Side-chain replacements in a minibinder for a penicillin-binding C-terminal domain

The target is a penicillin-binding C-terminal domain-containing protein from unclassified Elusimicrobiota, possibly just one domain of it.

Target sequence: MLKLANRKTAPKTAAKTKTTAVLTPDYVVLDYPKNLEPITARHYAVRVGSCDCVGMDLSIDDQPWQPCRWAVGYWWFDWNNFAPGTHQLVARMHKSNGDYVLSKRRRCKVV

Starting binder sequence: DLDARIAARRAELERRFARTRDLAELRRYPREMLELLRLMRENGYSPHSVDAYASEGFARYDAAVARQ

Co-folded model of the target and the binder:
Amino acid sequence: MLKLANRKTAPKTAAKTKTTAVLTPDYVVLDYPKNLEPITARHYAVRVGSCDCVGMDLSIDDQPWQPCRWAVGYWWFDWNNFAPGTHQLVARMHKSNGDYVLSKRRRCKVV
Amino acid sequence: DLDARIAARRAELERRFARTRDLAELRRYPREMLELLRLMRENGYSPHSVDAYASEGFARYDAAVARQ
Repeated sequence: MLKLANRKTAPKTAAKTKTTAVLTPDYVVLDYPKNLEPITARHYAVRVGSCDCVGMDLSIDDQPWQPCRWAVGYWWFDWNNFAPGTHQLVARMHKSNGDYVLSKRRRCKVV
Repeated sequence: DLDARIAARRAELERRFARTRDLAELRRYPREMLELLRLMRENGYSPHSVDAYASEGFARYDAAVARQ
């Protein structure tokens, strides 16, 4: 797993070991719901896509973070008991080094 | 509490089939997935989330079969 919070350039010589890391950008994105998606159901399985990480939390309407569950290659949150109206969701990805990365806000509407 | 039971069954299904090396066991995944998806739909799950879960689950299944 070669995920880092910051990109690294290979250090110049003089080190005992020259390390060349293959860096992929850290990413975390709400795949579902889609932007401004109307939700008419009583339950919605929120899906979060990300690079490799050790944990995922979700905040709905700035409420305390709740853990997501890993399944089928993605992080999921089983969302229910939601009020009608517009909601905003943010995911928080936890990295193995102790840092975290926040997704952009996702807006959706419960009809 | 139905939602917790459905989530647990989804997690168990994925865990079981992610580790299987037995083709006969692997080939039962589509039927078990379809039964779970039907239960979710009947119990008011969003069609979008059911379809997204199904799409990713069957994509993982297809990849697992191809690696056999």

Nothing here was measured: all structures and outcomes are computed predictions.

The first variant, S49→A in the binder's third helix, ranks lower than the starting sequence. Alanine lacks the hydroxyl with which serine forms hydrogen bonds. Neither binder is placed reliably on the target, however, so no particular lost bond can be blamed.

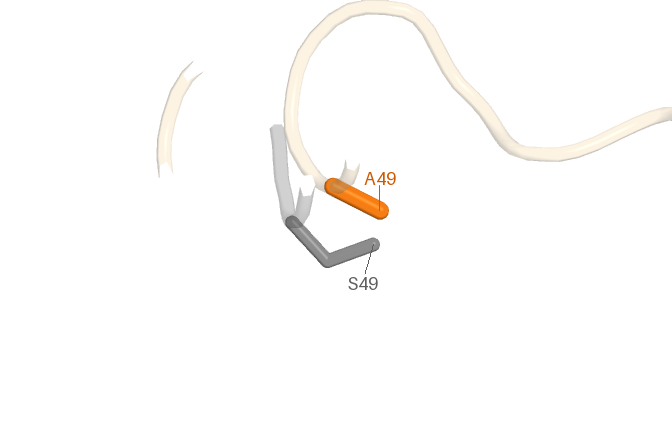
S49→A, with the old side chain gray and the new one orange; target residues, blue in these close-ups, are too distant to appear. The close-ups each come from a single predicted structure, whose polar contacts are dashed; some don't hold up in repeat predictions, and the text doesn't count them.

E56→D, also in the third helix, is predicted to diminish binding. Aspartate keeps the negative charge but has a shorter reach and is less suited to a helix. With the binding position still uncertain, either difference could matter.

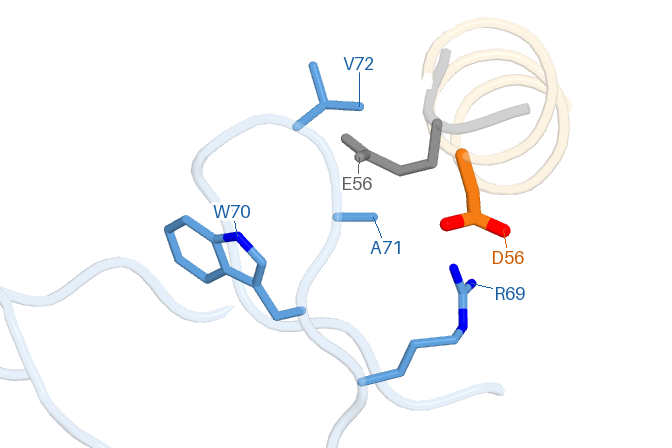
E56→D, with target residues R69, W70, A71 and V72.

E14→L leaves the ranking about where it was. A charged side chain in the first helix becomes hydrophobic, but the binder still has no dependable placement. The starting design remains the parent sequence, the best so far and the one on which the next replacement is made.

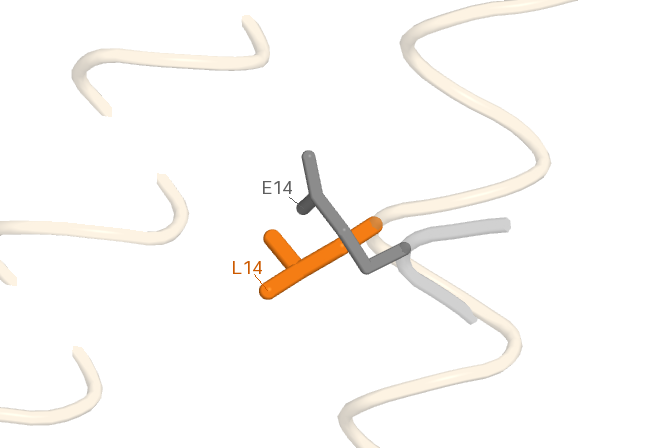
E14→L, with no target residue near enough to draw.

E56→K is inferior by the score. This replacement reverses the charge in the third helix. As both lysine and aspartate fall short, glutamate's combination of charge and length may matter, though no trustworthy contacts confirm it.

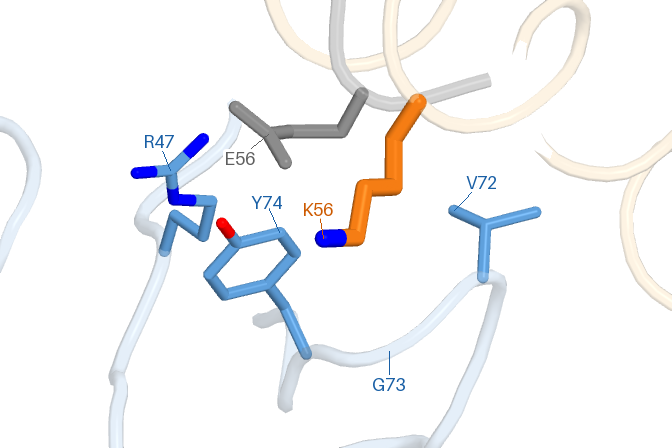
E56→K, with target residues R47, V72, G73 and Y74.

N43→K, in the second helix, ranks lower. A neutral amide gives way to a longer, positively charged side chain, and the predicted complex is too uncertain to explain the decline.

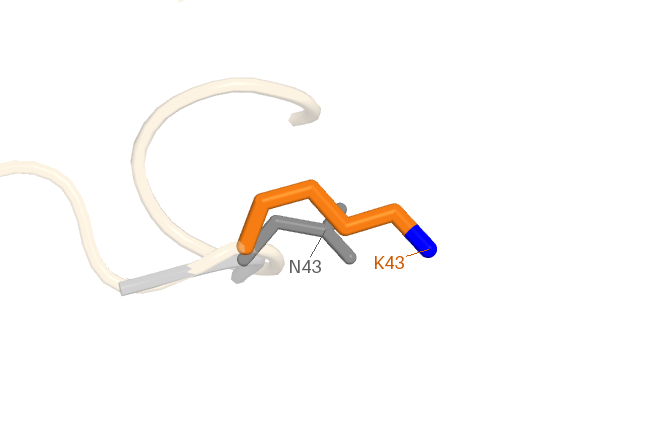
N43→K, with no target residue in range.

With A52→N, the variant is inferior by the score. Asparagine is larger and more polar than alanine and generally less favorable in a helix. That could burden the third helix, but there is no settled interface against which to check the idea.

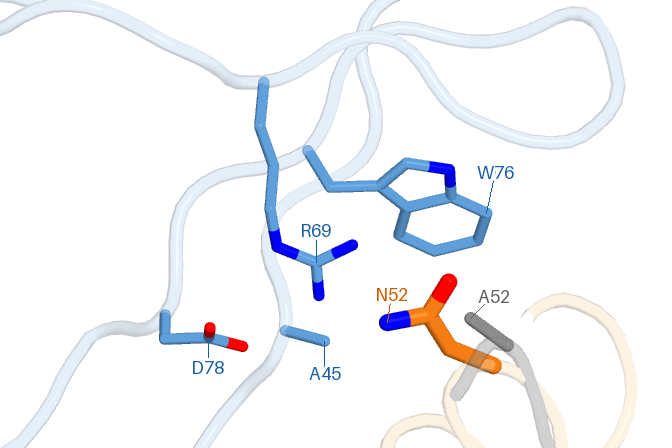
A52→N, with target residues A45, R69, W76 and D78.

Y45→H, in the loop between the second and third helices, is predicted to diminish binding. Histidine offers a smaller, more polar ring than tyrosine. What either ring touches is unresolved for these two sequences.

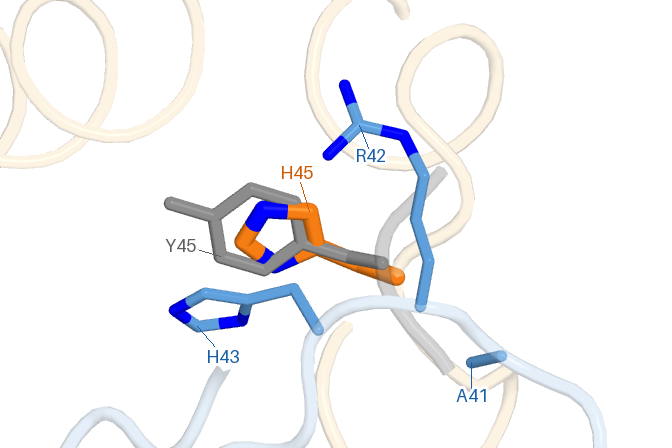
Y45→H, with target residues A41, R42 and H43.

D3→E ranks lower than the parent sequence. The replacement lengthens an acidic side chain near the start of the first helix. Preserving charge is evidently not enough, although the uncertain placement leaves the reason open.

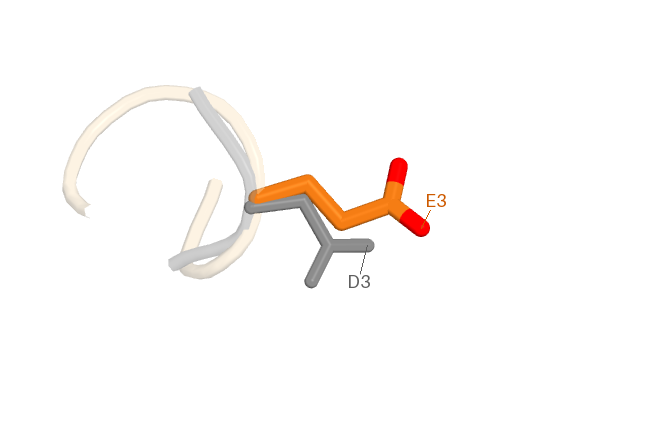
D3→E, with no target residue close enough to show.

A52→F makes no appreciable difference to the score. The third helix gains a large aromatic ring without the binder finding a definite site. Since the smaller asparagine does worse here, size alone does not account for the results.

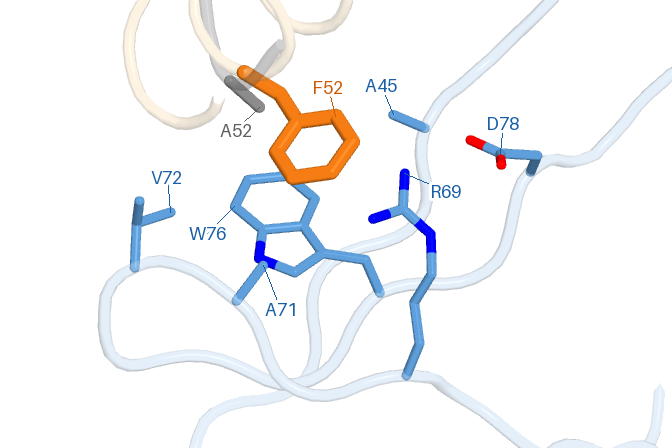
A52→F, with target residues A45, R69, A71, V72, W76 and D78.

A7→G, in the first helix, ranks higher and becomes the parent sequence. The binder now has a credible position on the target, yet G7 makes no persistent contact with it. Glycine removes a methyl group and frees the backbone, so the effect may be indirect, through the way the helices sit together. The contacts themselves offer no explanation.

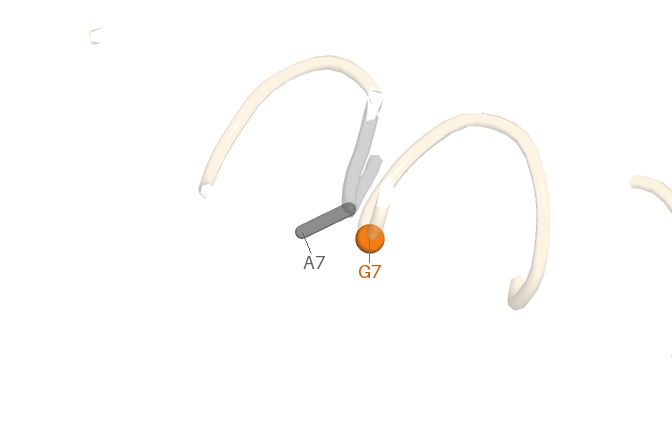
A7→G, with no target residue nearby to draw.

On this new parent sequence, E56→Y ranks far lower. The binder's E56 forms a salt bridge with target R69 and rests against target A71. Neutral tyrosine cannot supply that charge pairing, and the variant loses its reliable placement altogether. This suggests that the glutamate helps anchor the third helix.

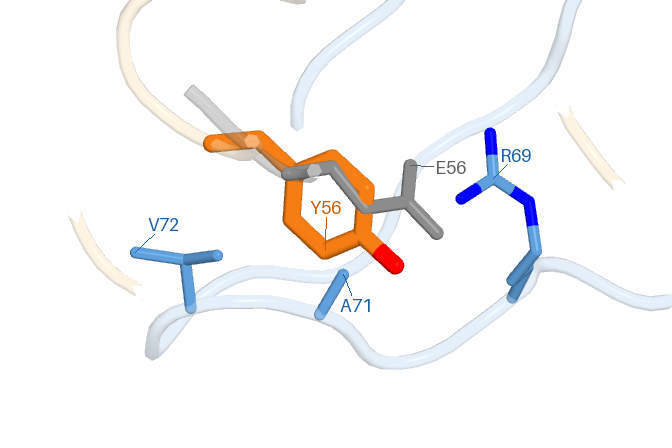
E56→Y, with target residues R69, A71 and V72.

G44→N, in the binder's loop, is predicted to boost binding and is carried forward. Glycine offers only a main-chain hydrogen bond to the backbone of target R42. Asparagine keeps it, adds a hydrogen bond to the backbone of target T40, and lies against target A41 and R42. Its amide plausibly suits a target loop with backbone groups available for bonding.

The surrounding interface shifts as well. Binder H48 gives up its contacts with target A45 and hydrogen-bonds to target Y44. Binder S49 and S55 come against target H43 and V72, respectively, while binder L2 leaves target R42. The gain may reflect this rearrangement too.

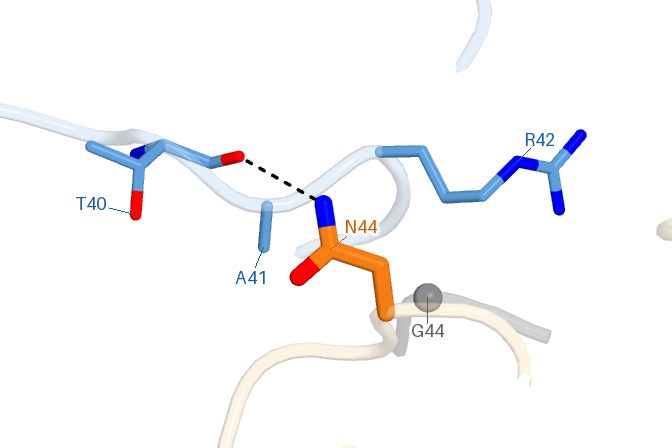
G44→N, with target residues T40, A41 and R42.

E56→Y, now made with N44 present, is inferior by the score. Tyrosine hydrogen-bonds to target R69 and lies across target A71, V72 and W76, and binder Y53 gains a hydrogen bond to target D78. But the salt bridge is gone, as are the hydrogen bonds from binder S46 to the backbone of target H43 and from binder H48 to target Y44. Binder S49 also loses its contact with H43. The ring's broader contact apparently cannot make up for these losses.

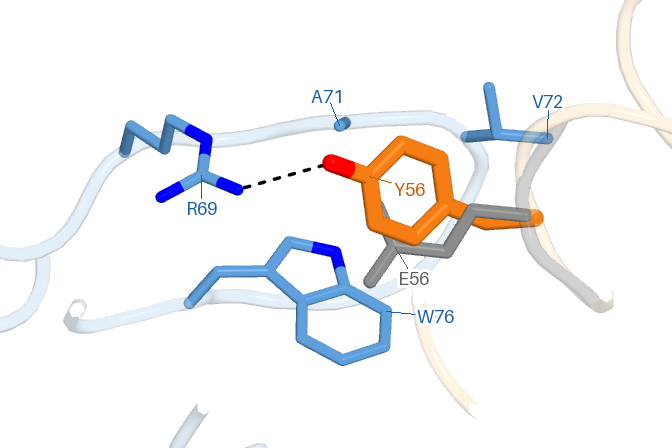
E56→Y, with target residues R69, A71, V72 and W76.

Y53→E, in the third helix, is predicted to diminish binding. Tyrosine only grazes target H43, R69 and D78, and glutamate keeps no lasting contact. The variant suffers even though binder R10 no longer sits near the like charge of target R69. Perhaps the ring supports the binder's fold, or the new acid is unwelcome near D78; the contacts do not settle it.

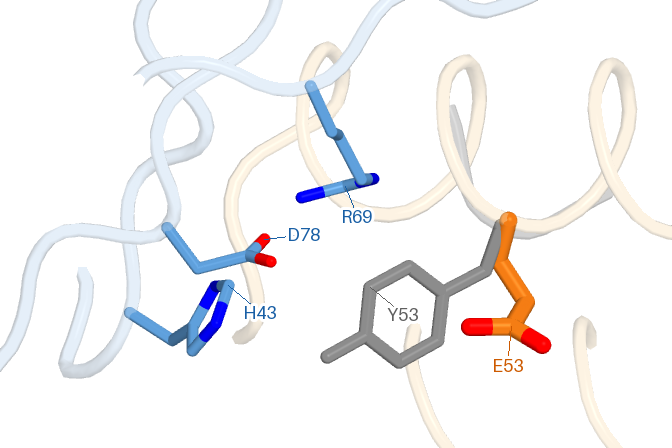
Y53→E, with target residues H43, R69 and D78.

A52→S is superior by the score and joins the parent sequence. Alanine sits against target W76; serine preserves that contact and adds a hydrogen bond to target R69. A small hydroxyl seems well suited to reaching the arginine while fitting beside the tryptophan. Asparagine, also polar, did not help here, though it was tried before the binder had a settled position.

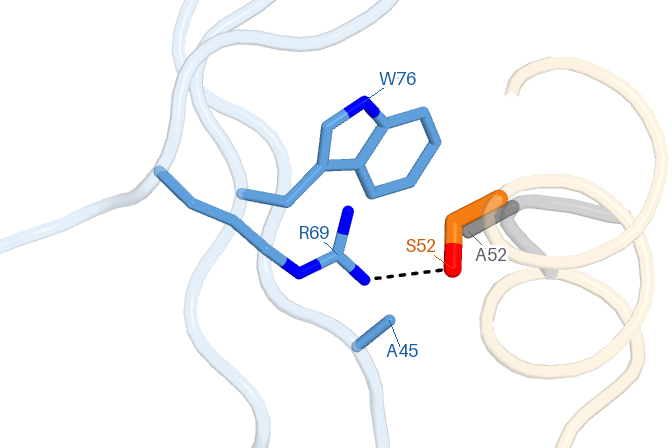
A52→S, with target residues A45, R69 and W76.

H48→V, early in the third helix, ranks higher and is kept. Histidine in the parent sequence and valine in the variant both nestle against target Y32 and Y44, so no new partner explains the gain. A compact hydrophobic side chain may fit these aromatic rings better, with no polar ring atoms to shield from water.

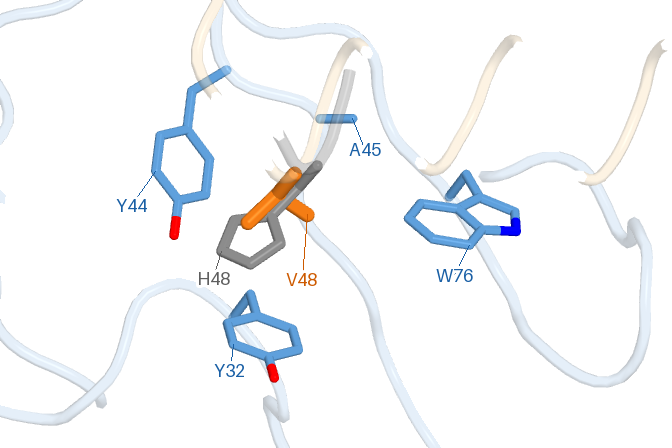
H48→V, with target residues Y32, Y44, A45 and W76.

With S52 and V48 in place, E56→Y is predicted to diminish binding greatly. Glutamate's salt bridge to target R69 and its contact with target A71 are exchanged for contact with target V72 alone. Tyrosine thus falls short in every background tried, which points to the charge pairing as hard to replace.

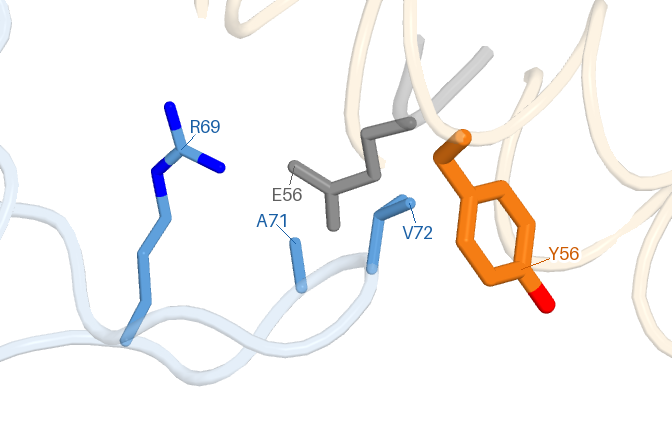
E56→Y, with target residues R69, A71 and V72.

D3→S ranks lower. Aspartate in the first helix forms a salt bridge with target R42 and a hydrogen bond with target N80, whereas serine merely brushes R42. Binder N43 gains a backbone hydrogen bond to R42, but binder N44 no longer rests against that residue. Losing the charge probably matters, and the earlier decline with glutamate hints that length does too.

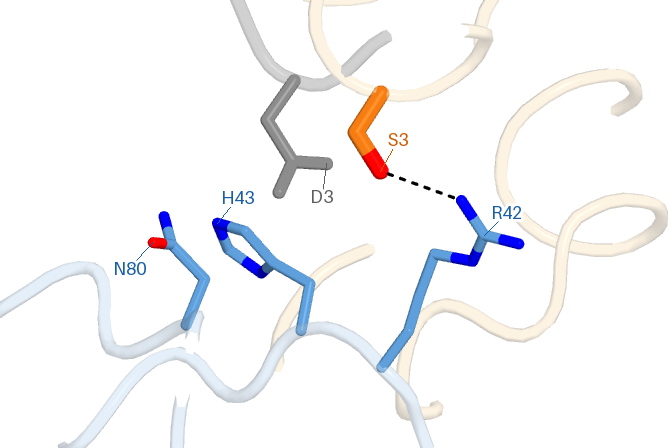
D3→S, with target residues R42, H43 and N80.

The best design overall carries A7→G/G44→N/H48→V/A52→S. It ranks far higher than the start, and its interface is predicted with confidence.

Final binder sequence: DLDARIGARRAELERRFARTRDLAELRRYPREMLELLRLMRENNYSPVSVDSYASEGFARYDAAVARQ

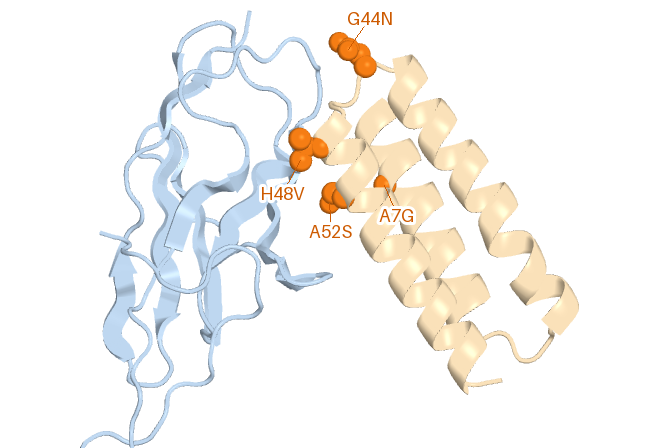
The final complex, with the target pale blue, the binder pale orange and the side chains that differ from the start as orange spheres.

Against this target, the predictions favor an acidic side chain at each of two arginines: binder D3 for target R42, and binder E56 for target R69. They also favor a small hydroxyl at binder position 52, bonding to R69 beside target W76, and a compact hydrophobic residue at position 48, against target Y32 and Y44.

Along the target backbone from T40 to A45, the modelled interface relies on hydrogen bonds from small polar residues. Binder N44 engages T40 and R42, S46 engages H43, and S49 reaches H43, Y44 and A45. Binder L2 and Y45 add packing against target R42 and H43, respectively. Glycine at binder position 7 and tyrosine at 53 are preferred to the alternatives tried, for reasons the contacts leave unclear.

The predictions argue against changing the length or charge of either acid, and especially against trading E56 for tyrosine. They also disfavor removing the hydroxyl of S49, or placing lysine at binder position 43, histidine at 45, asparagine at 52 or glutamate at 53, although all but the last of these were judged before the binder had a reliable placement. Binder R10 remains close to target R69, a possible repulsion that no variant tests directly.